Student: The target is a helicase associated domain-containing protein from Nocardia: MYQWESGFSRLVAYVDQHGHACVPQSYIDESGFRLGVWVLTQRRRKIKGAISDEQVERLEGLPDWTWNAKQ

The starting nanobody, numbered sequentially, is: QVQLVESGGGSVQAGGSLRLSCVASGDTFRIYSMGWFRQAPGKEREGVAALLVRADKTYYADSVKGRFTVSLDNAKNTVYLQMNSLKPEDTALYYCAAALRYPRNKLGPESYKYWGQGTQVTVSA

Backbone model:
């Protein structure tokens, strides 16, 4: 199981490249990491109350980050 | 509200080193990115180095890569700029800046909300 920091670092790299945090659910980065799934997992953790305030703030600071996948 | 205070500026001969410090106070837990900027007389302010505090990632202008290093001491809310192999063209007023969200342009001054007063660096030939 990947540590949260590794997934977040890859999300930042996606944002550096694409300009936004709207990662498609099926997206897999060039190393084979399933970043789309990782993002979905963070949204599920938010619903379950299993995500820390620090992790929430770090995600919410990214451009176009949303807890609602339909956006 | 965030307040930033720079220090460590001075005069040095070409080839020398200086270390700038920037102490952040106020709502520092909200800082997403810290940047160092510089402005020489008659020139526009330019980004030198940036640290995404929230992602532990650094970015540098091509003109300073390999010579300058940005770093953070979380315990002191202090960001540093280590400047080695200084050149006369590095002479400028250096500013520390903070962004509360991911800066779209890491080295663009428009991405940063809070600014220090600046500290002068002068490099003589």
């Amino acid at each position: 199981m990947y540590q949260w920091e590794s997934g977040f670092s890859r999300l930042v790299a996606y944002v550096d490249q694409h300009g936004h945090a709207c990662v498609p659910q099926s997206y897999i980065d060039e190393s084979g990491f399933r970043l789309g799934v990782w993002v979905l997992t963070q949204r599920r953790r938010k619903i379950k109350g299993a995500i820390s305030d620090e992790q929430v703030e770090r995600l919410e600071g990214l451009p176009d980050w949303t807890w609602n996948a339909k956006q | 509200q965030v307040q930033l205070v720079e220090s460590g500026g001075g005069s040095v001969q070409a080839g020398g080193s200086l270390r700038l410090s920037c102490v952040a106070s106020g709502d520092t837990f909200r800082i997403y990115s810290m940047g160092w900027f510089r402005q020489a007389p008659g020139k526009e302010r330019e980004g030198v180095a940036a640290l995404l505090v929230r992602a532990d990632k650094t970015y540098y202008a091509d003109s300073v890569k390999g010579r300058f290093t940005v770093s953070l001491d979380n315990a002191k809310n202090t960001v540093y700029l280590q400047m080695n192999s200084l050149k006369p063209e590095d002479t400028a007023l250096y500013y520390c800046a903070a962004a509360l969200r991911y800066p779209r342009n890491k080295l663009g001054p428009e991405s940063y909300k809070y600014w220090g007063q600046g500290t002068q660096v002068t490099v003589s030939a």

Tutor: Every structure and binding effect here is computed, not measured.

Student: The first round makes the binder swaps R30L and Y32F in CDR1. Arg30 has no stable contact, while Tyr32 lies against the target's Arg58 and Gly61 and hydrogen-bonds to the Arg58 backbone. What happens?

Tutor: The predicted effect is negative, and no reliable pose emerges. Phenylalanine lacks the hydroxyl for that bond, which may matter, though the two swaps cannot be separated.

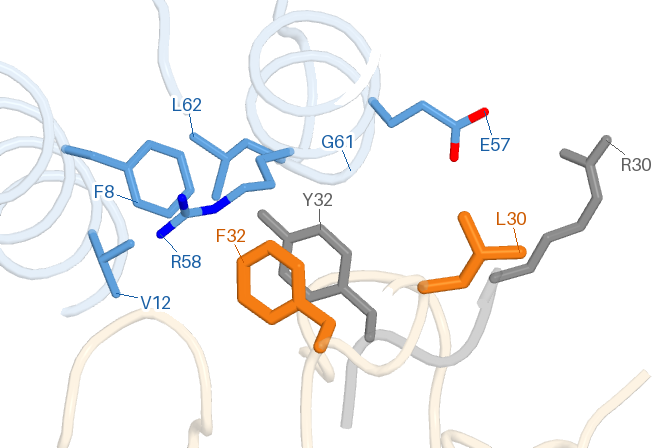
Y32F and R30L near the target's Glu57, Arg58 and Gly61, with old side chains gray, new ones orange and target residues blue. Throughout, dashed lines are the polar contacts of just the one model drawn; the text follows the consensus of the predictions, so the two can differ.

Student: What about A55Y and K57Y in CDR2? Ala55 touches the target's Val12, and Lys57 forms a salt bridge with its Asp16.

Tutor: That ranks lower than the parent, our best design so far. Tyr55 reaches the target's Phe8 and hydrogen-bonds to its Arg58, and Tyr57 meets Val12. These contacts apparently cannot repay the lost salt bridge and a new like-charge approach between binder Arg54 and target Arg58.

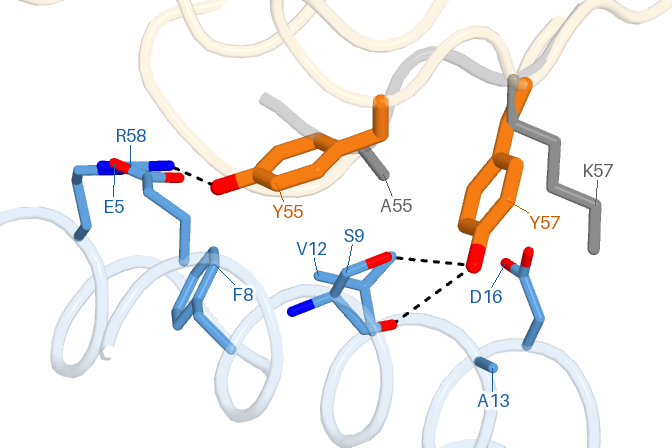
A55Y and K57Y beside the target's Phe8, Val12, Asp16 and Arg58.

Student: Next are R101P and Y102K in CDR3. Arg101 hydrogen-bonds to the target's Glu60 backbone. Tyr102 rests on its Val15, Leu62 and Pro63 and hydrogen-bonds to Asp16 and Gly61.

Tutor: A large predicted loss follows, with no dependable pose. Lysine probably cannot replace a ring on that nonpolar patch, and proline may distort the loop.

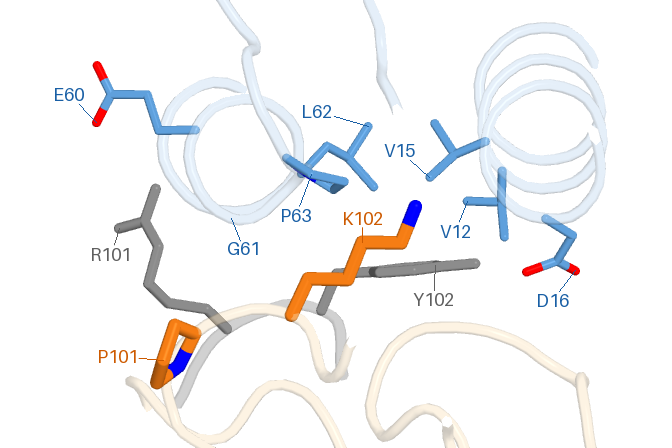
R101P and Y102K near the target's Val15, Glu60, Leu62 and Pro63.

Student: And Y32E with Y59H? Tyr32 sits by the target's Arg58 and Gly61, and Tyr59 touches and hydrogen-bonds to its Asp16.

Tutor: The predicted effect is negative. Glu32 pairs with Arg58 and touches the target's Phe8, and His59 still bonds to Asp16. But the binder shifts, and its Lys57 loses the Asp16 salt bridge, so the new charge pair may come at the expense of others.

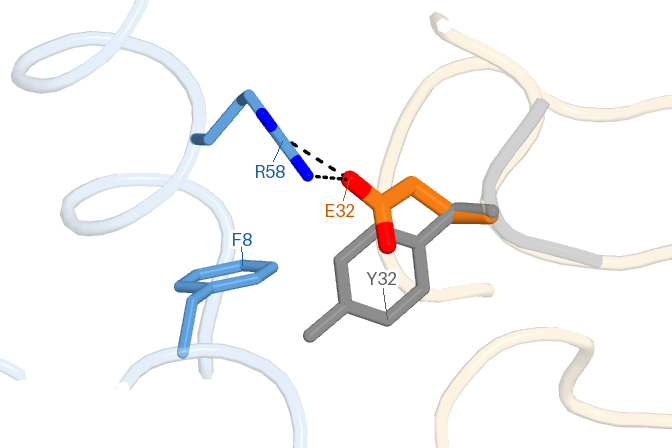
Y32E beside the target's Phe8 and Arg58.

Student: Suppose we make Y32K and K57F, replacing the tyrosine at the target's Arg58 and the lysine paired with its Asp16.

Tutor: The design ranks far lower, and its placement is uncertain. Plausibly, Lys32 is repelled by Arg58, while Phe57 offers Asp16 no charge partner.

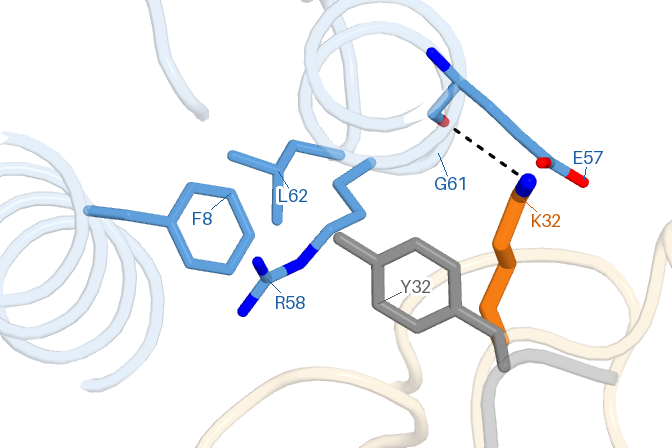
Y32K near the target's Phe8, Arg58 and Gly61.

Student: How do R54K and Y102I fare? Arg54 forms a salt bridge with the target's Glu57 and contacts its Arg58. Tyr102 covers the patch around target Leu62.

Tutor: They bring a large predicted loss and no trustworthy pose. Lysine keeps the charge, whereas isoleucine gives up both ring and hydroxyl, so I suspect position 102, without proof.

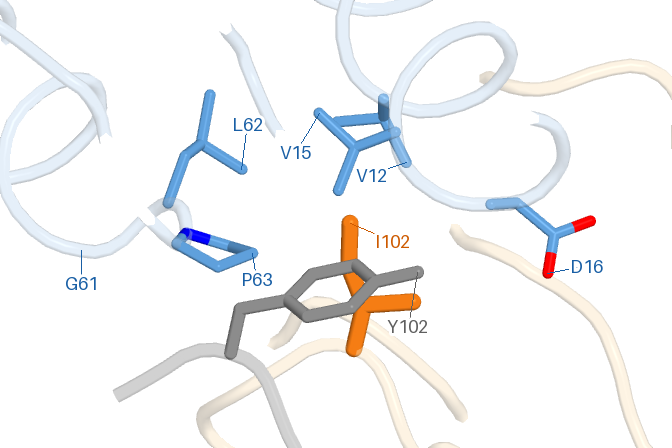
Y102I near the target's Val15, Asp16, Leu62 and Pro63.

Student: Now R54F and A55I. Arg54 has that bridge to the target's Glu57, and Ala55 touches only its Val12.

Tutor: This is a large predicted gain, and it becomes the parent. Phe54 nestles against the target's Phe8, Val12 and Arg58, with a backbone hydrogen bond to Ser9. Ile55 spans Ser9, Val12, Ala13 and Asp16. The binder's Tyr32 also gains target Phe8 and Leu62. Covering this largely nonpolar helix face seems worth more than the salt bridge, though the swaps share the credit.

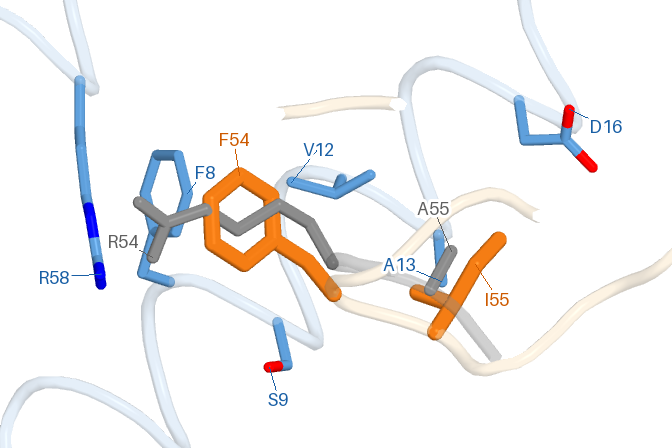
R54F and A55I against the target's Phe8, Ser9, Val12 and Ala13.

Student: What of I55V and R101Q? Ile55 lies along that helix, and Arg101 touches the target's Gly61 and bonds to its Glu60 backbone.

Tutor: The predicted effect is strongly negative. Val55 keeps Val12 and Ala13 but no longer reaches Ser9 or Asp16, and Gln101 keeps only Gly61. Both side chains are shorter, so reach may matter at either position.

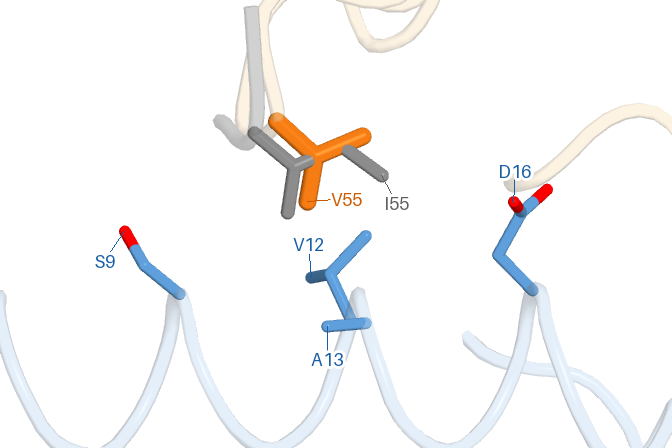
I55V beside the target's Ser9, Val12, Ala13 and Asp16.

Student: Then F54N and K106R? Phe54 contacts the target's Phe8, Val12 and Arg58, and CDR3's Lys106 pairs with its Asp16.

Tutor: The pair ranks far below the parent. Arg106 keeps the salt bridge and adds a bond to the Asp16 backbone. Asn54 retains Phe8 and the Ser9 bond but loses Val12 and Arg58, making the small polar residue the likelier cause.

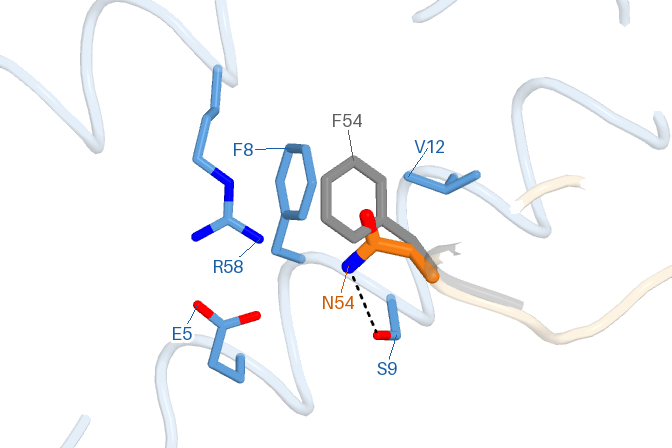
F54N near the target's Phe8, Ser9, Val12 and Arg58.

Student: Consider I55R and Y102W. Both old residues touch the target's Val12, and Tyr102 also hydrogen-bonds to its Asp16.

Tutor: The predicted loss is large, with no convincing pose. Arginine puts charge on a mostly nonpolar surface, and tryptophan is bulkier and lacks the hydroxyl. Either could be responsible.

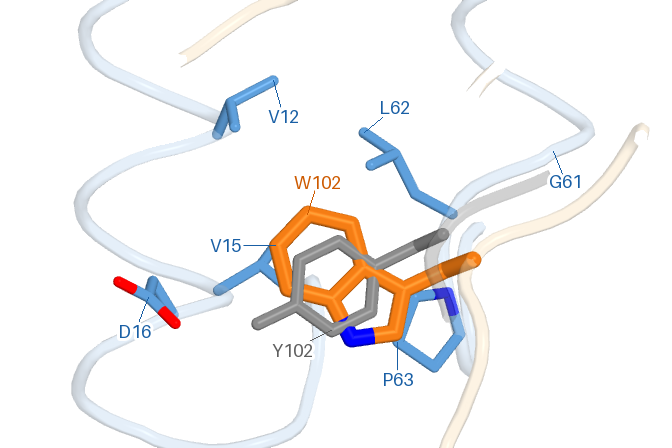
Y102W near the target's Val12, Val15, Asp16 and Leu62.

Student: What about F29G with Y102K? CDR1's Phe29 leans on the target's Glu54 and bonds through its backbone to Arg58, while Tyr102 covers the Leu62 patch.

Tutor: That ranks much lower, and the binder finds no clear placement. Glycine removes a packing surface and may loosen CDR1, while lysine again seems a poor substitute for the ring at 102.

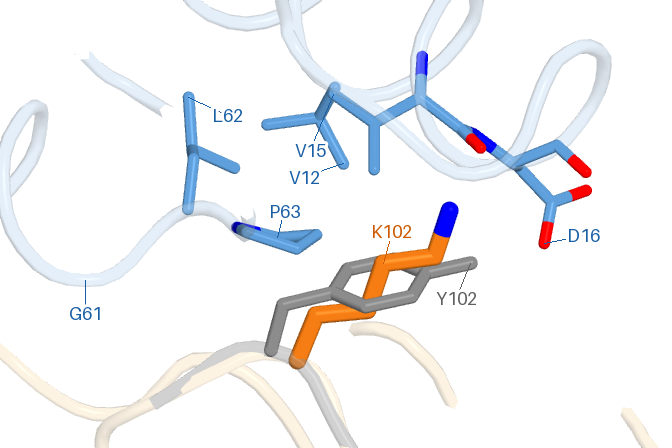
Y102K near the target's Val15, Asp16, Leu62 and Pro63.

Student: And F29K with Y32R? Phe29 touches the target's Glu54. Tyr32 contacts its Phe8, Gly61 and Leu62 and bonds to the Arg58 backbone.

Tutor: The predicted effect is sharply negative, without a credible pose. Despite the target's nearby glutamates, two positive charges beside its Arg58 probably serve less well than two rings.

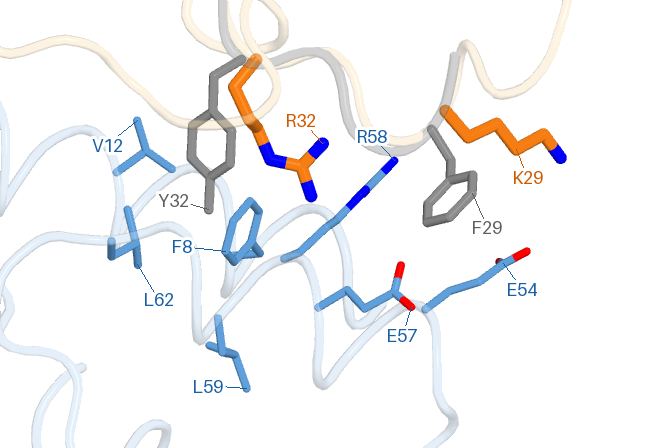
F29K and Y32R near the target's Phe8, Glu54 and Arg58.

Student: Next, F29Y and R30L. Phe29 rests on the target's Glu54, and in this parent Arg30 forms a salt bridge with its Glu57.

Tutor: They give a predicted gain, and both carry forward. Tyr29 keeps the same contacts, and Leu30 lies against Glu57, perhaps along its nonpolar stem. The contacts do not clearly explain the improvement. Since R30L is tolerated here, Y32F looks the likelier problem in the first round.

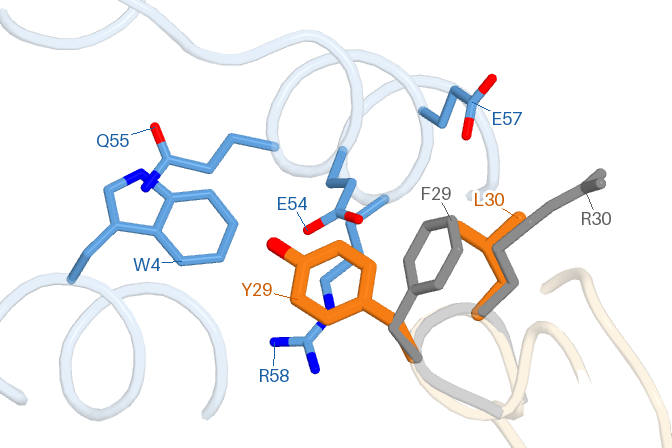
F29Y and R30L beside the target's Glu54, Glu57 and Arg58.

Student: How about Y29F and Y32P? Tyr29 touches the target's Glu54, and Tyr32 lies against its Phe8, Gly61 and Leu62.

Tutor: The design ranks far lower and has no reliable pose. Earlier parents accommodate Phe29, so suspicion falls on proline, which removes the aromatic ring and constrains the backbone.

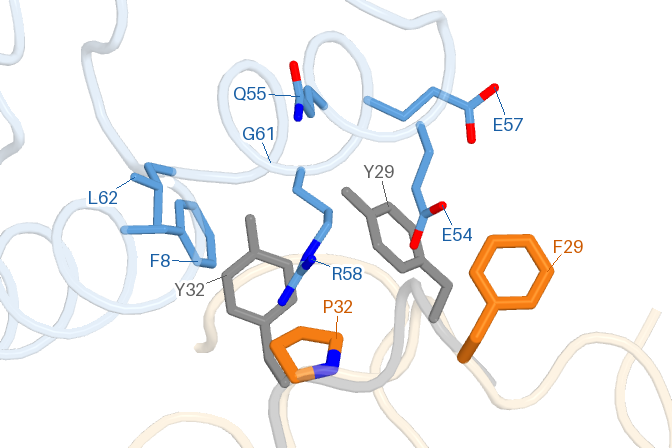
Y29F and Y32P near the target's Phe8, Glu54, Arg58 and Leu62.

Student: What do L30G and F54L do? Leu30 contacts the target's Glu57, and Phe54 its Phe8, Val12 and Arg58.

Tutor: They produce a large predicted loss. Gly30 makes no lasting contact, Leu54 keeps only Phe8, and the binder's Ile55 slips off target Ser9. Being hydrophobic may not suffice at 54, although the loss at 30 could contribute.

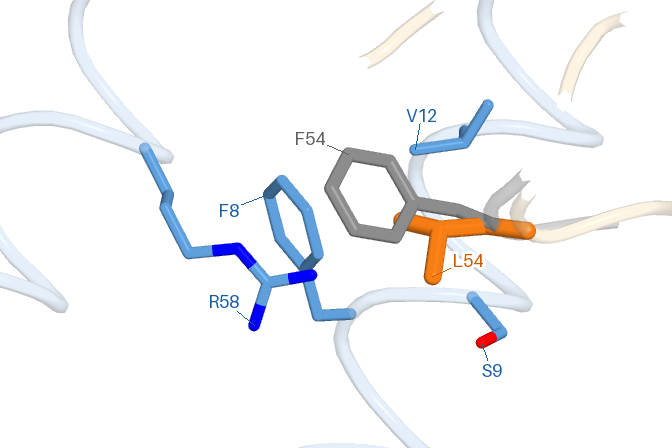
F54L near the target's Phe8, Ser9, Val12 and Arg58.

Student: Take Y32H and S33V. Tyr32 touches the target's Phe8, Gly61 and Leu62 and bonds to the Arg58 backbone. Ser33 has no stable target contact.

Tutor: This ranks higher and becomes the parent. His32 preserves all those contacts, consistent with a need for a ring that can hydrogen-bond. Val33 stays off the target and might steady the loop, but the contacts leave the gain unexplained.

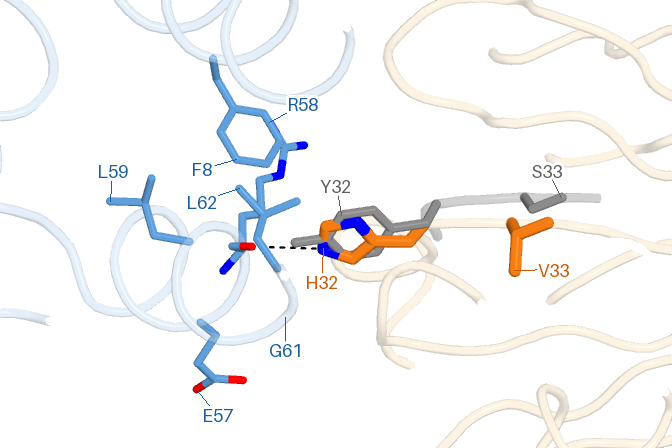
Y32H and S33V near the target's Phe8, Arg58, Gly61 and Leu62.

Student: And L30E with F54Y? Leu30 rests on the target's Glu57, and Phe54 against its Phe8, Val12 and Arg58.

Tutor: The predicted effect is strongly negative. Tyr54 keeps its contacts and adds a hydrogen bond to Arg58, but Glu30 brings negative charge close to Glu57, and the binder's Tyr102 loses Val12. Repulsion is a plausible cause, though the added hydroxyl may also cost something.

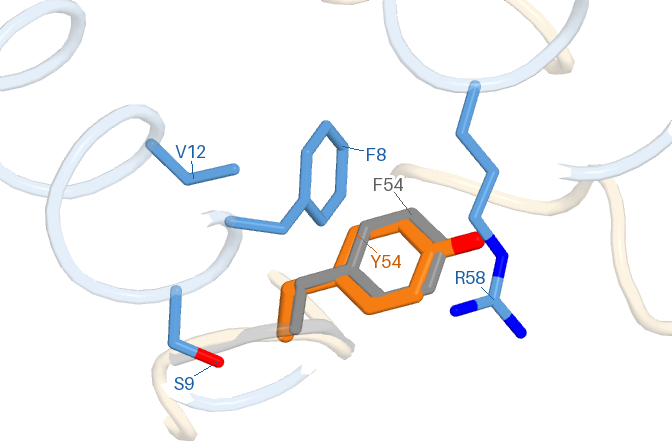
F54Y beside the target's Phe8, Ser9, Val12 and Arg58.

Student: Which design is best overall?

Tutor: The one carrying F29Y, R30L, Y32H, S33V, R54F and A55I. It ranks far above the start, with a confidently predicted interface: QVQLVESGGGSVQAGGSLRLSCVASGDTYLIHVMGWFRQAPGKEREGVAALLVFIDKTYYADSVKGRFTVSLDNAKNTVYLQMNSLKPEDTALYYCAAALRYPRNKLGPESYKYWGQGTQVTVSA

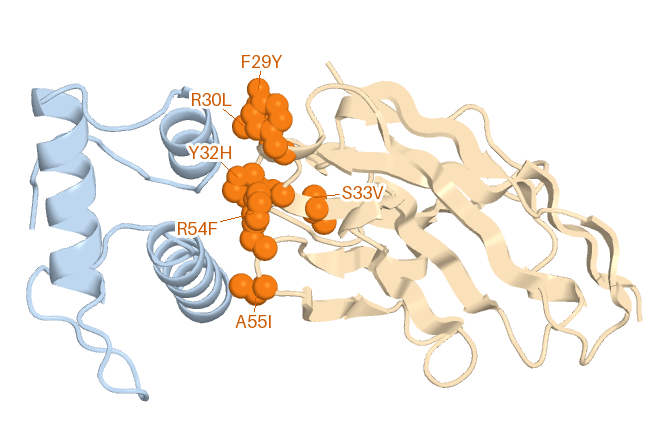
The final complex, with the target pale blue, the binder pale orange and the changed side chains as orange spheres.

Student: So what does this target want from a binder?

Tutor: The predictions favor nonpolar coverage of the target's helix around Phe8 and Val12, with phenylalanine at binder position 54 and isoleucine at 55. They favor keeping Tyr102, which covers the target's Val15, Leu62 and Pro63 while hydrogen-bonding to Asp16. That aspartate also holds the binder's Lys57, Tyr59 and Lys106, and binder Arg101 rests on target Gly61.

In CDR1, they favor a hydrogen-bonding ring at 32, histidine or tyrosine, to meet the target's Arg58 backbone, plus an aromatic at 29 and leucine at 30 against its Glu54 and Glu57.

They disfavor charge or proline at 32, acid at 30, glycine at 29 or 30, smaller side chains in place of Phe54 or Ile55, and replacing Tyr102 or Lys57. Because every swap comes paired with another, these single-position preferences remain inferences.